# Shaping a Nanobody Surface Against a DUF4177 Domain

The target is a DUF4177 domain-containing protein from Roseobacteraceae. The surface covered by the binder combines strand residues E5 to F11, L53 and R55 with helix residues K21 to A32, and W34 lies in a loop nearby. Greasy side chains such as M9, L29 and W34 sit among charged ones such as E5, K21, E28 and R55, so a binder meets both oily and charged ground here.

Target sequence: MKQFENEVMTFKNGSARDGVKMRDTLSELGLAGWEVVSVVPCDLGSRELMVFLKRELDEAAASQEDAA

The binder is a nanobody, a single antibody domain that reaches its target through three loops, CDR1, CDR2 and CDR3. Residues are numbered sequentially along each chain.

Starting binder sequence: QVQLVESGGGSVQAGGSLRLSCAASGYIDDSFAMGWFRQAPGKEREGVAALRLTDGSTYYADSVKGRFTVSLDNAKNTVYLQMNSLKPEDTALYYCAAFLLSSSGRIIVRNVIYWGQGTQVTVSA

At the outset, CDR1 of the binder places Y27 against target K21, D29 against F11, S31 against M9, and F32 against M9, T25 and L29. In CDR3, L100 touches E7 and W34, R110 pairs with E5, I113 meets L29 and Y114 meets E28.

No binding has been measured here: the structures and the outcomes alike are computed. Each step alters the parent sequence, meaning the best design so far, and a variant becomes the new parent only when it is predicted to bind better.

## Step 1: D30S and L100F

Two replacements come together. Binder D30, in CDR1, has no steady contact with the target. Binder L100, in CDR3, rests on target residues E7 and W34. Binding to the target is what is examined for the D30S, L100F variant, and the predicted result is a gain over the parent sequence. S30 still touches nothing steadily, while F100 reaches M9 and L29 as well as E7 and W34. The larger aromatic side chain probably covers more of this greasy patch, though the pair is not separated. Both replacements are carried forward.

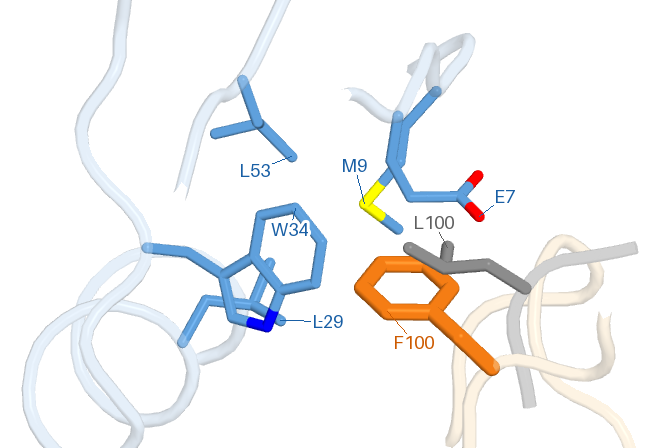
Close-up of L100F, with the old side chain in gray, the new one in orange and target residues E7, M9, L29, W34 and L53 in blue. Only one of the repeated predictions is pictured each time, with dashes for its possible hydrogen bonds; a bond that most other predictions lack is treated as absent in the text.

## Step 2: R106Y and I113V

Both replacements fall in CDR3. Binder R106 forms a salt bridge with target E65, and binder I113 packs against E28 and L29. The complex between the target and the R106Y, I113V variant is predicted to bind less tightly than the parent sequence. The model does not settle on a dependable placement for it, so no new contacts can be read. Tyrosine carries no charge to pair with E65, and valine is smaller than isoleucine; either change may contribute. The parent stays as it was.

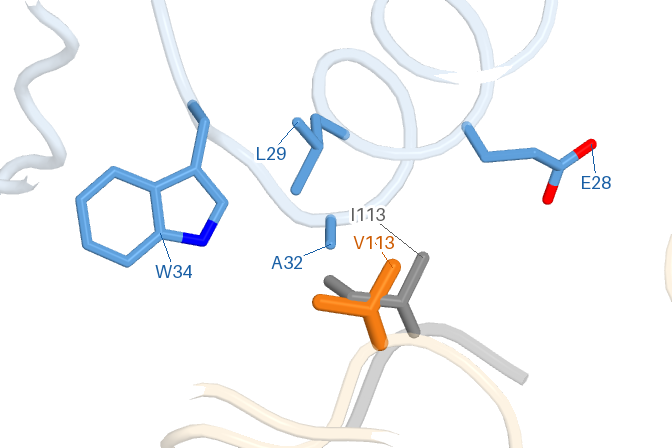
Close-up of I113V, with target residues E28, L29, A32 and W34.

## Step 3: S31G and F100W

Binder S31, in CDR1, lies against target M9. Binder F100, gained in the first step, covers E7, M9, L29 and W34. Assuming the binder acquires S31G and F100W, the complex with the target is predicted to be less stable. Again the modelled arrangement is too uncertain to supply contacts. Glycine has no side chain to offer M9, and tryptophan may be too bulky for the space phenylalanine occupies, but the step cannot say which matters more. The parent is unchanged.

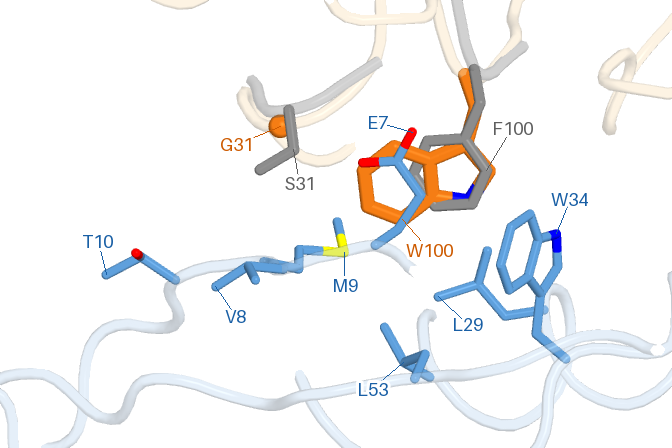
Close-up of F100W and S31G, with target residues E7, V8, M9, T10, L29, W34 and L53.

## Step 4: R110I and I113V

Binder R110, in CDR3, is richly connected: it forms salt bridges with target E5 and D58, its backbone hydrogen-bonds to R55, and it hydrogen-bonds to the backbone of E56. It also packs on R55, despite the like charge. Binder I113 again sits on E28 and L29. Binding to the target is what is examined for the R110I, I113V variant, and the predicted result is a large loss relative to the parent sequence. No trustworthy pose emerges. Isoleucine cannot form salt bridges with E5 and D58, a likely part of the cost, although I113V changes at the same time. Neither replacement is kept.

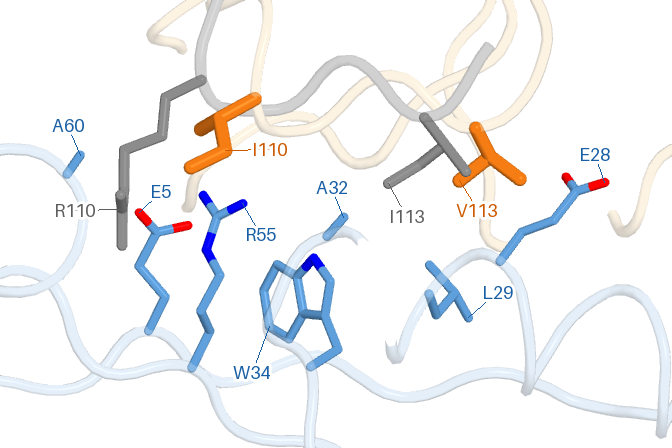
Close-up of R110I and I113V, with target residues E5, E28, L29, A32, W34, R55 and A60.

## Step 5: S31D and D55S

Binder S31 touches target M9, whereas D55, in CDR2, has no steady contact. The complex between the target and the S31D, D55S variant is predicted to bind more tightly than the parent sequence. D31 keeps the contact with M9 and adds a hydrogen bond from its side chain to the backbone of T10. S55 remains out of steady contact. The added polar link offers a plausible reason for the gain, but D55S is not tested apart from it. Both replacements enter the parent.

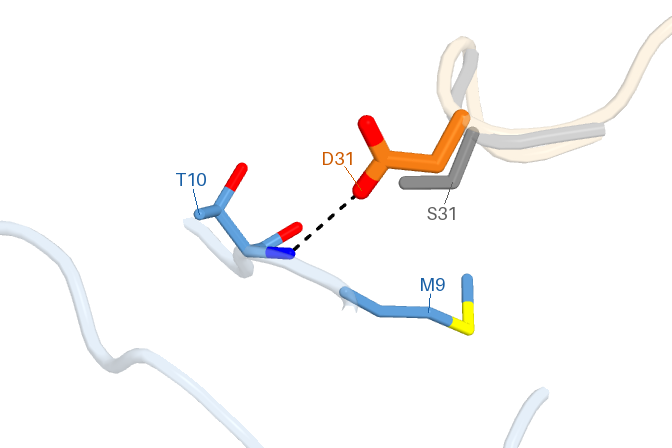
Close-up of S31D, with target residues M9 and T10.

## Step 6: D29N and V109T

Binder D29, in CDR1, packs on target M9; V109, in CDR3, makes no steady contact. Assuming the binder acquires D29N and V109T, the complex with the target is predicted to be far less stable. The whole pose shifts. N29 now hydrogen-bonds to T25 and E28, S30 to K21, and D31 to T25 while also forming a salt bridge with K21. In exchange, Y27 leaves K21, and D31 leaves both M9 and the backbone of T10. New polar links evidently need not make a better complex; the lost contacts may outweigh them. The parent keeps D29 and V109.

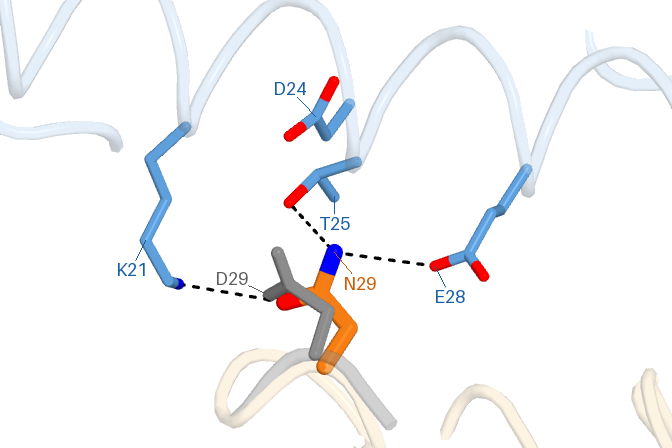
Close-up of D29N, with the old binder laid onto the new pose and target residues K21, D24, T25 and E28 drawn.

## Step 7: D29N, T54I and V109T

The previous pair returns with a third replacement, T54I, in CDR2. In the parent, D29 packs on target M9, while T54 and V109 touch nothing steadily. Binding to the target is what is examined for the D29N, T54I, V109T variant, and the predicted result is a large gain over the parent sequence. N29 keeps M9 and hydrogen-bonds to the backbone of T10, and D31 gains a hydrogen bond to T10. I54 and T109 stay out of steady contact. Comparison with the previous step ties the reversal to adding T54I, yet the contacts do not explain how it acts. All three replacements are carried forward.

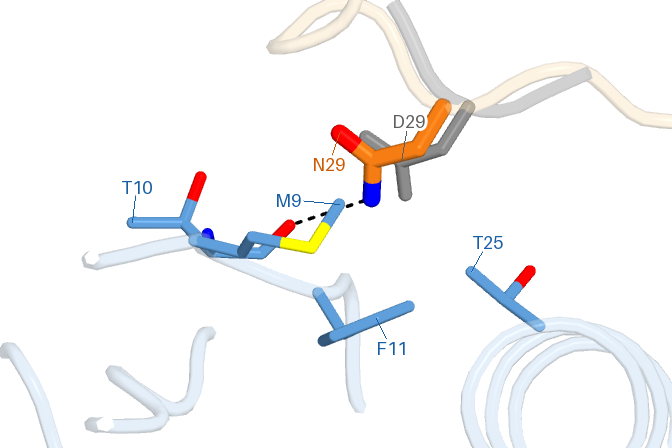
Close-up of D29N, with target residues M9, T10, F11 and T25.

## Step 8: Y27L and R106A

Binder Y27, in CDR1, packs on target K21, and R106 now only grazes E65. The complex between the target and the Y27L, R106A variant is predicted to bind far less tightly than the parent sequence. Neither new side chain makes a steady contact, and the pose shifts. N29 turns to T25 and E28, giving up M9 and the backbone of T10; S30 bonds to K21, and D31 leaves M9. Leucine lacks the aromatic ring that tyrosine sets against the lysine, which may help explain the result. The parent stands.

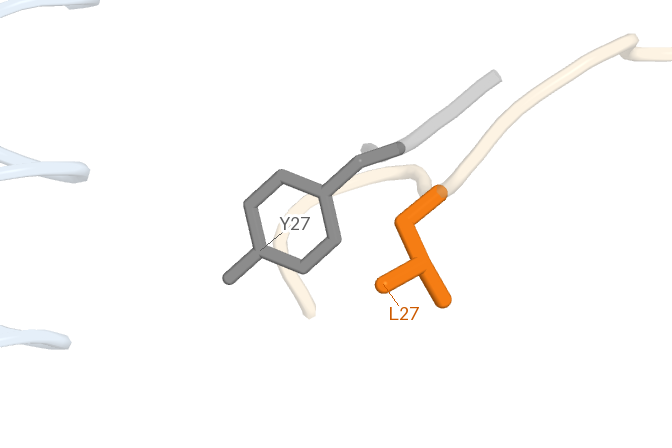
Close-up of Y27L, with the old binder laid onto the new pose and no target residue close enough to be drawn.

## Step 9: F32W and I108V

Binder F32, in CDR1, packs on target M9, T25 and L29. Binder I108, in CDR3, has only a marginal contact with E65. Assuming the binder acquires F32W and I108V, the complex with the target is predicted to be far less stable. W32 touches the same three residues, V108 loses its slight contact, and R110 no longer packs on A61. These small changes do not account for so large a loss; the extra bulk of tryptophan may fit poorly. Neither replacement is kept.

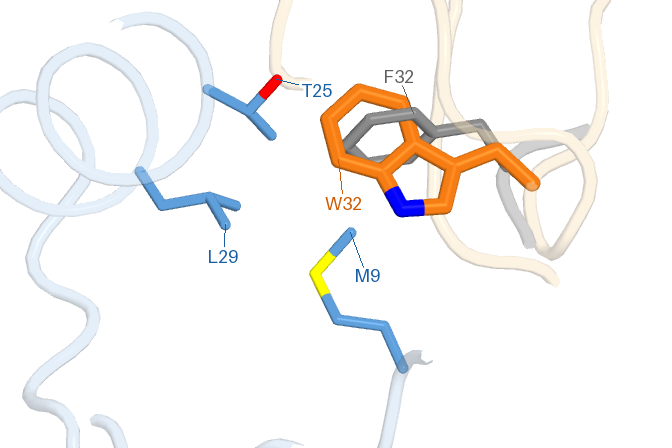
Close-up of F32W, with target residues M9, T25 and L29.

## Step 10: N29S and I113P

Binder N29 packs on target M9 and hydrogen-bonds to the backbone of T10, while I113 lies against E28 and L29. Binding to the target is what is examined for the N29S, I113P variant, and the predicted result is a large loss relative to the parent sequence. The model offers no reliable placement from which to read contacts. Serine is shorter than asparagine, and proline is more rigid than isoleucine, so either could disturb the fit. The parent retains N29 and I113.

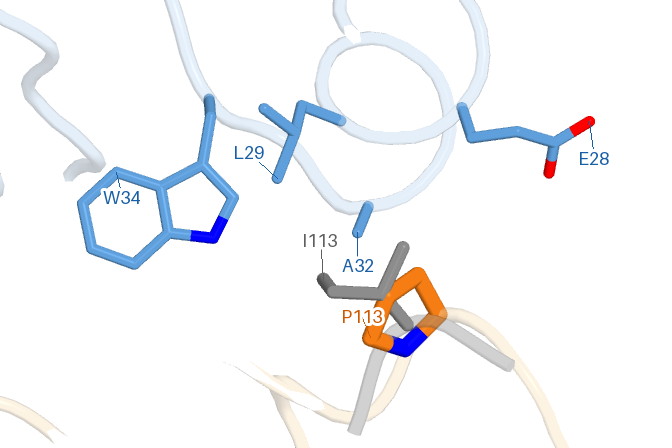
Close-up of I113P, with the variant laid onto the earlier design's pose and target residues E28, L29, A32 and W34 drawn.

## Step 11: D31S and F100L

Binder D31 packs on target M9 and hydrogen-bonds both to T10 and to its backbone. Binder F100 covers E7, M9, L29 and W34. The complex between the target and the D31S, F100L variant is predicted to bind less tightly than the parent sequence. S31 keeps M9 and the bond to the T10 backbone but loses the other bond to T10. L100 retains only W34, while N29 adds a contact with F11. The smaller, non-aromatic leucine probably covers the greasy patch less well. The parent is unaltered.

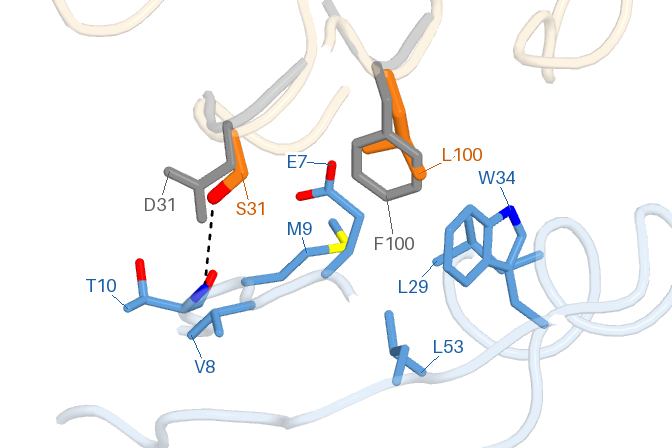
Close-up of F100L and D31S, with target residues E7, V8, M9, T10, L29, W34 and L53.

## Step 12: F100S and I108V

Binder F100 again spans target E7, M9, L29 and W34, and I108 just brushes E65. Assuming the binder acquires F100S and I108V, the complex with the target is predicted to be far less stable. S100 makes only slight contact with E7 and W34, V108 makes none that is steady, and R110 gives up A61. A small polar serine is likely a poor substitute for phenylalanine on this oily surface, though I108V may also contribute. Both replacements are set aside.

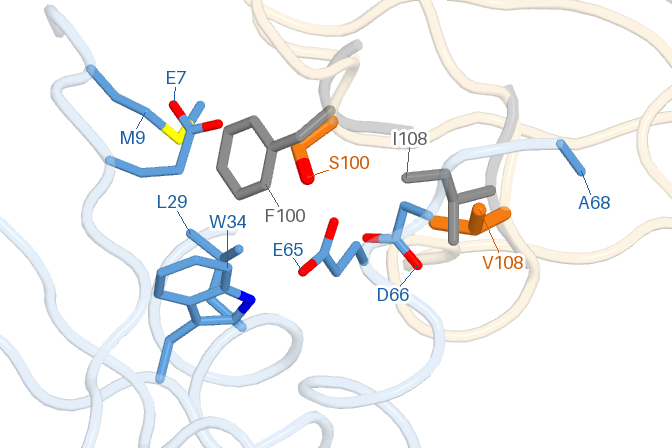
Close-up of F100S and I108V, with target residues E7, M9, L29, W34, E65, D66 and A68.

## Step 13: Y27K and I113L

Binder Y27 packs on target K21, and I113 on E28 and L29. Binding to the target is what is examined for the Y27K, I113L variant, and the predicted result is a large loss relative to the parent sequence. K27 has no steady contact, and L113 keeps E28 but not L29. The pose shifts: N29 bonds to T25 and E28 instead of the T10 backbone, S30 bonds to K21, and both N29 and D31 leave M9. Placing a lysine near K21 probably introduces repulsion between like charges. The parent remains in place.

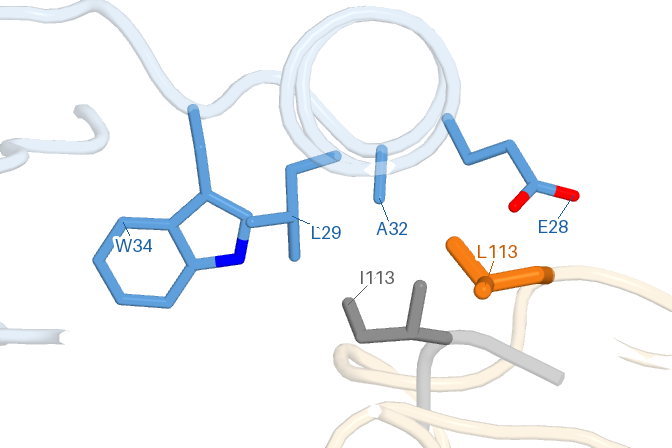
Close-up of I113L, with target residues E28, L29, A32 and W34.

## Step 14: D31N and F100P

Binder D31 holds target M9 and T10, with hydrogen bonds to both T10 and its backbone; F100 covers E7, M9, L29 and W34. The complex between the target and the D31N, F100P variant is predicted to bind far less tightly than the parent sequence. N31 keeps M9 and the backbone bond but not the other bond to T10. P100 reaches only E7 and M9. N29 trades M9 for F11, and R110 loses A61. Proline's smaller, non-aromatic side chain probably leaves the greasy patch less covered. Neither replacement is adopted.

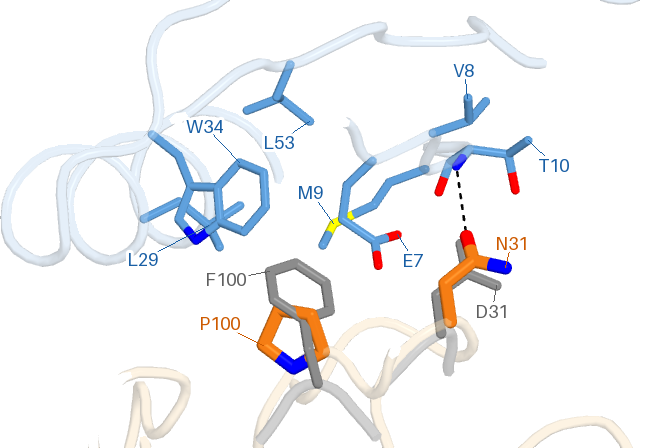
Close-up of F100P and D31N, with target residues E7, V8, M9, T10, L29, W34 and L53.

## Step 15: Y27R and F100M

Binder Y27 packs on target K21, and F100 on E7, M9, L29 and W34. Assuming the binder acquires Y27R and F100M, the complex with the target is predicted to be far less stable. M100 preserves all four contacts, but R27 has no steady one. The pose shifts, with N29 moving from M9 and the T10 backbone to T25, S30 bonding to K21, and D31 losing its bond to the T10 backbone. Like charges on R27 and K21 may disfavor the original arrangement, although F100M cannot be cleared of blame. The parent is retained.

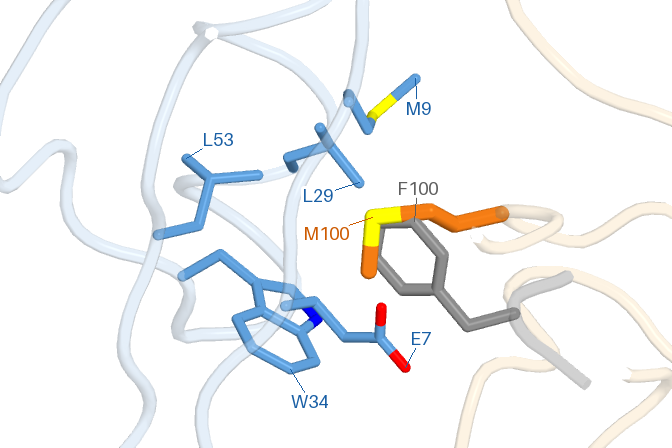
Close-up of F100M, with target residues E7, M9, L29, W34 and L53.

## Step 16: R106K and T109V

Binder R106 barely meets target E65, and T109 has no steady contact. Binding to the target is what is examined for the R106K, T109V variant, and the predicted result is approximate parity with the parent sequence. K106 packs on D66 instead, while V109 still touches nothing steadily. Lysine preserves the positive charge beside an acidic stretch, which may be why little changes. The parent is not replaced.

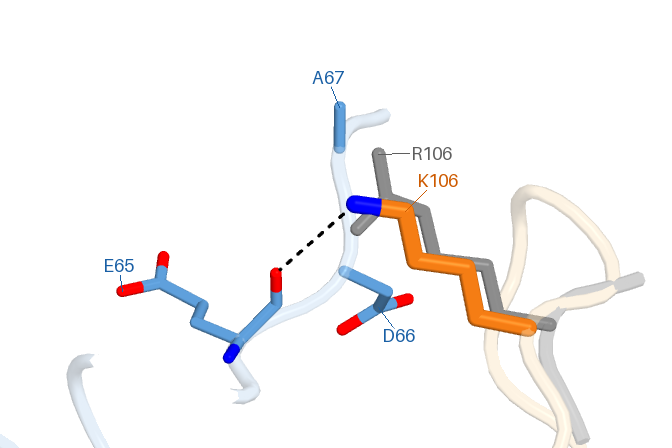
Close-up of R106K, with target residues E65, D66 and A67.

## The final design

The best design overall is the parent that emerged from D29N, T54I and V109T. Relative to the starting binder it carries D29N, D30S, S31D, T54I, D55S, L100F and V109T, and it is predicted to bind far more tightly.

Final binder sequence: QVQLVESGGGSVQAGGSLRLSCAASGYINSDFAMGWFRQAPGKEREGVAALRLISGSTYYADSVKGRFTVSLDNAKNTVYLQMNSLKPEDTALYYCAAFFLSSSGRIITRNVIYWGQGTQVTVSA

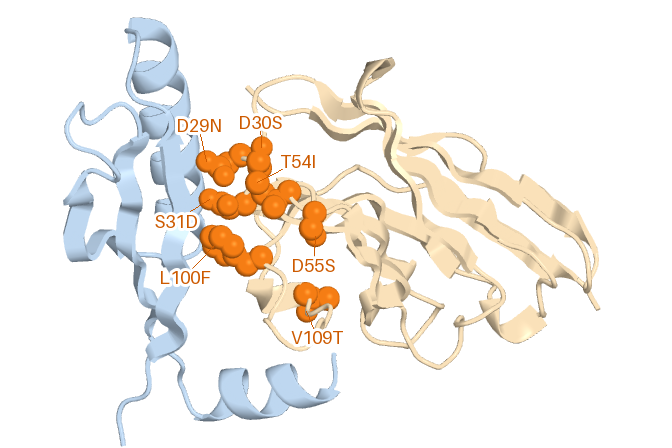
The whole final complex, with the target in pale blue, the binder in pale orange and the side chains that differ from the start as orange spheres.

## What this target wants from a binder

The predictions favor an aromatic residue at binder position 100, where phenylalanine covers target E7, M9, L29 and W34. Leucine, serine and proline cover less, and tryptophan also fares worse. Methionine keeps the contacts but is tried only alongside a change at Y27. In CDR1, tyrosine at 27 suits K21: leucine, lysine and arginine all lose that contact, and each time the pose shifts. Phenylalanine at 32 is favored over tryptophan, for reasons the contacts leave unclear.

Beside M9 and T10, the predictions favor small polar or acidic side chains that can hydrogen-bond: asparagine at 29 and aspartate at 31. Asparagine at 29 does well only when T54I accompanies it, a reminder that a residue without contacts can still matter. Deeper in CDR3, a positive charge at 110 suits E5, and isoleucine at 113 suits E28 and L29; valine, leucine and proline there all accompany losses. Position 106 seems to tolerate lysine in place of arginine.

What to avoid, on these predictions, is a positive charge facing K21, a small or polar side chain on the greasy patch, and the loss of the charge at 110. Because nearly every replacement is tested in company, these lessons are best held as well-supported guesses, not as isolated effects.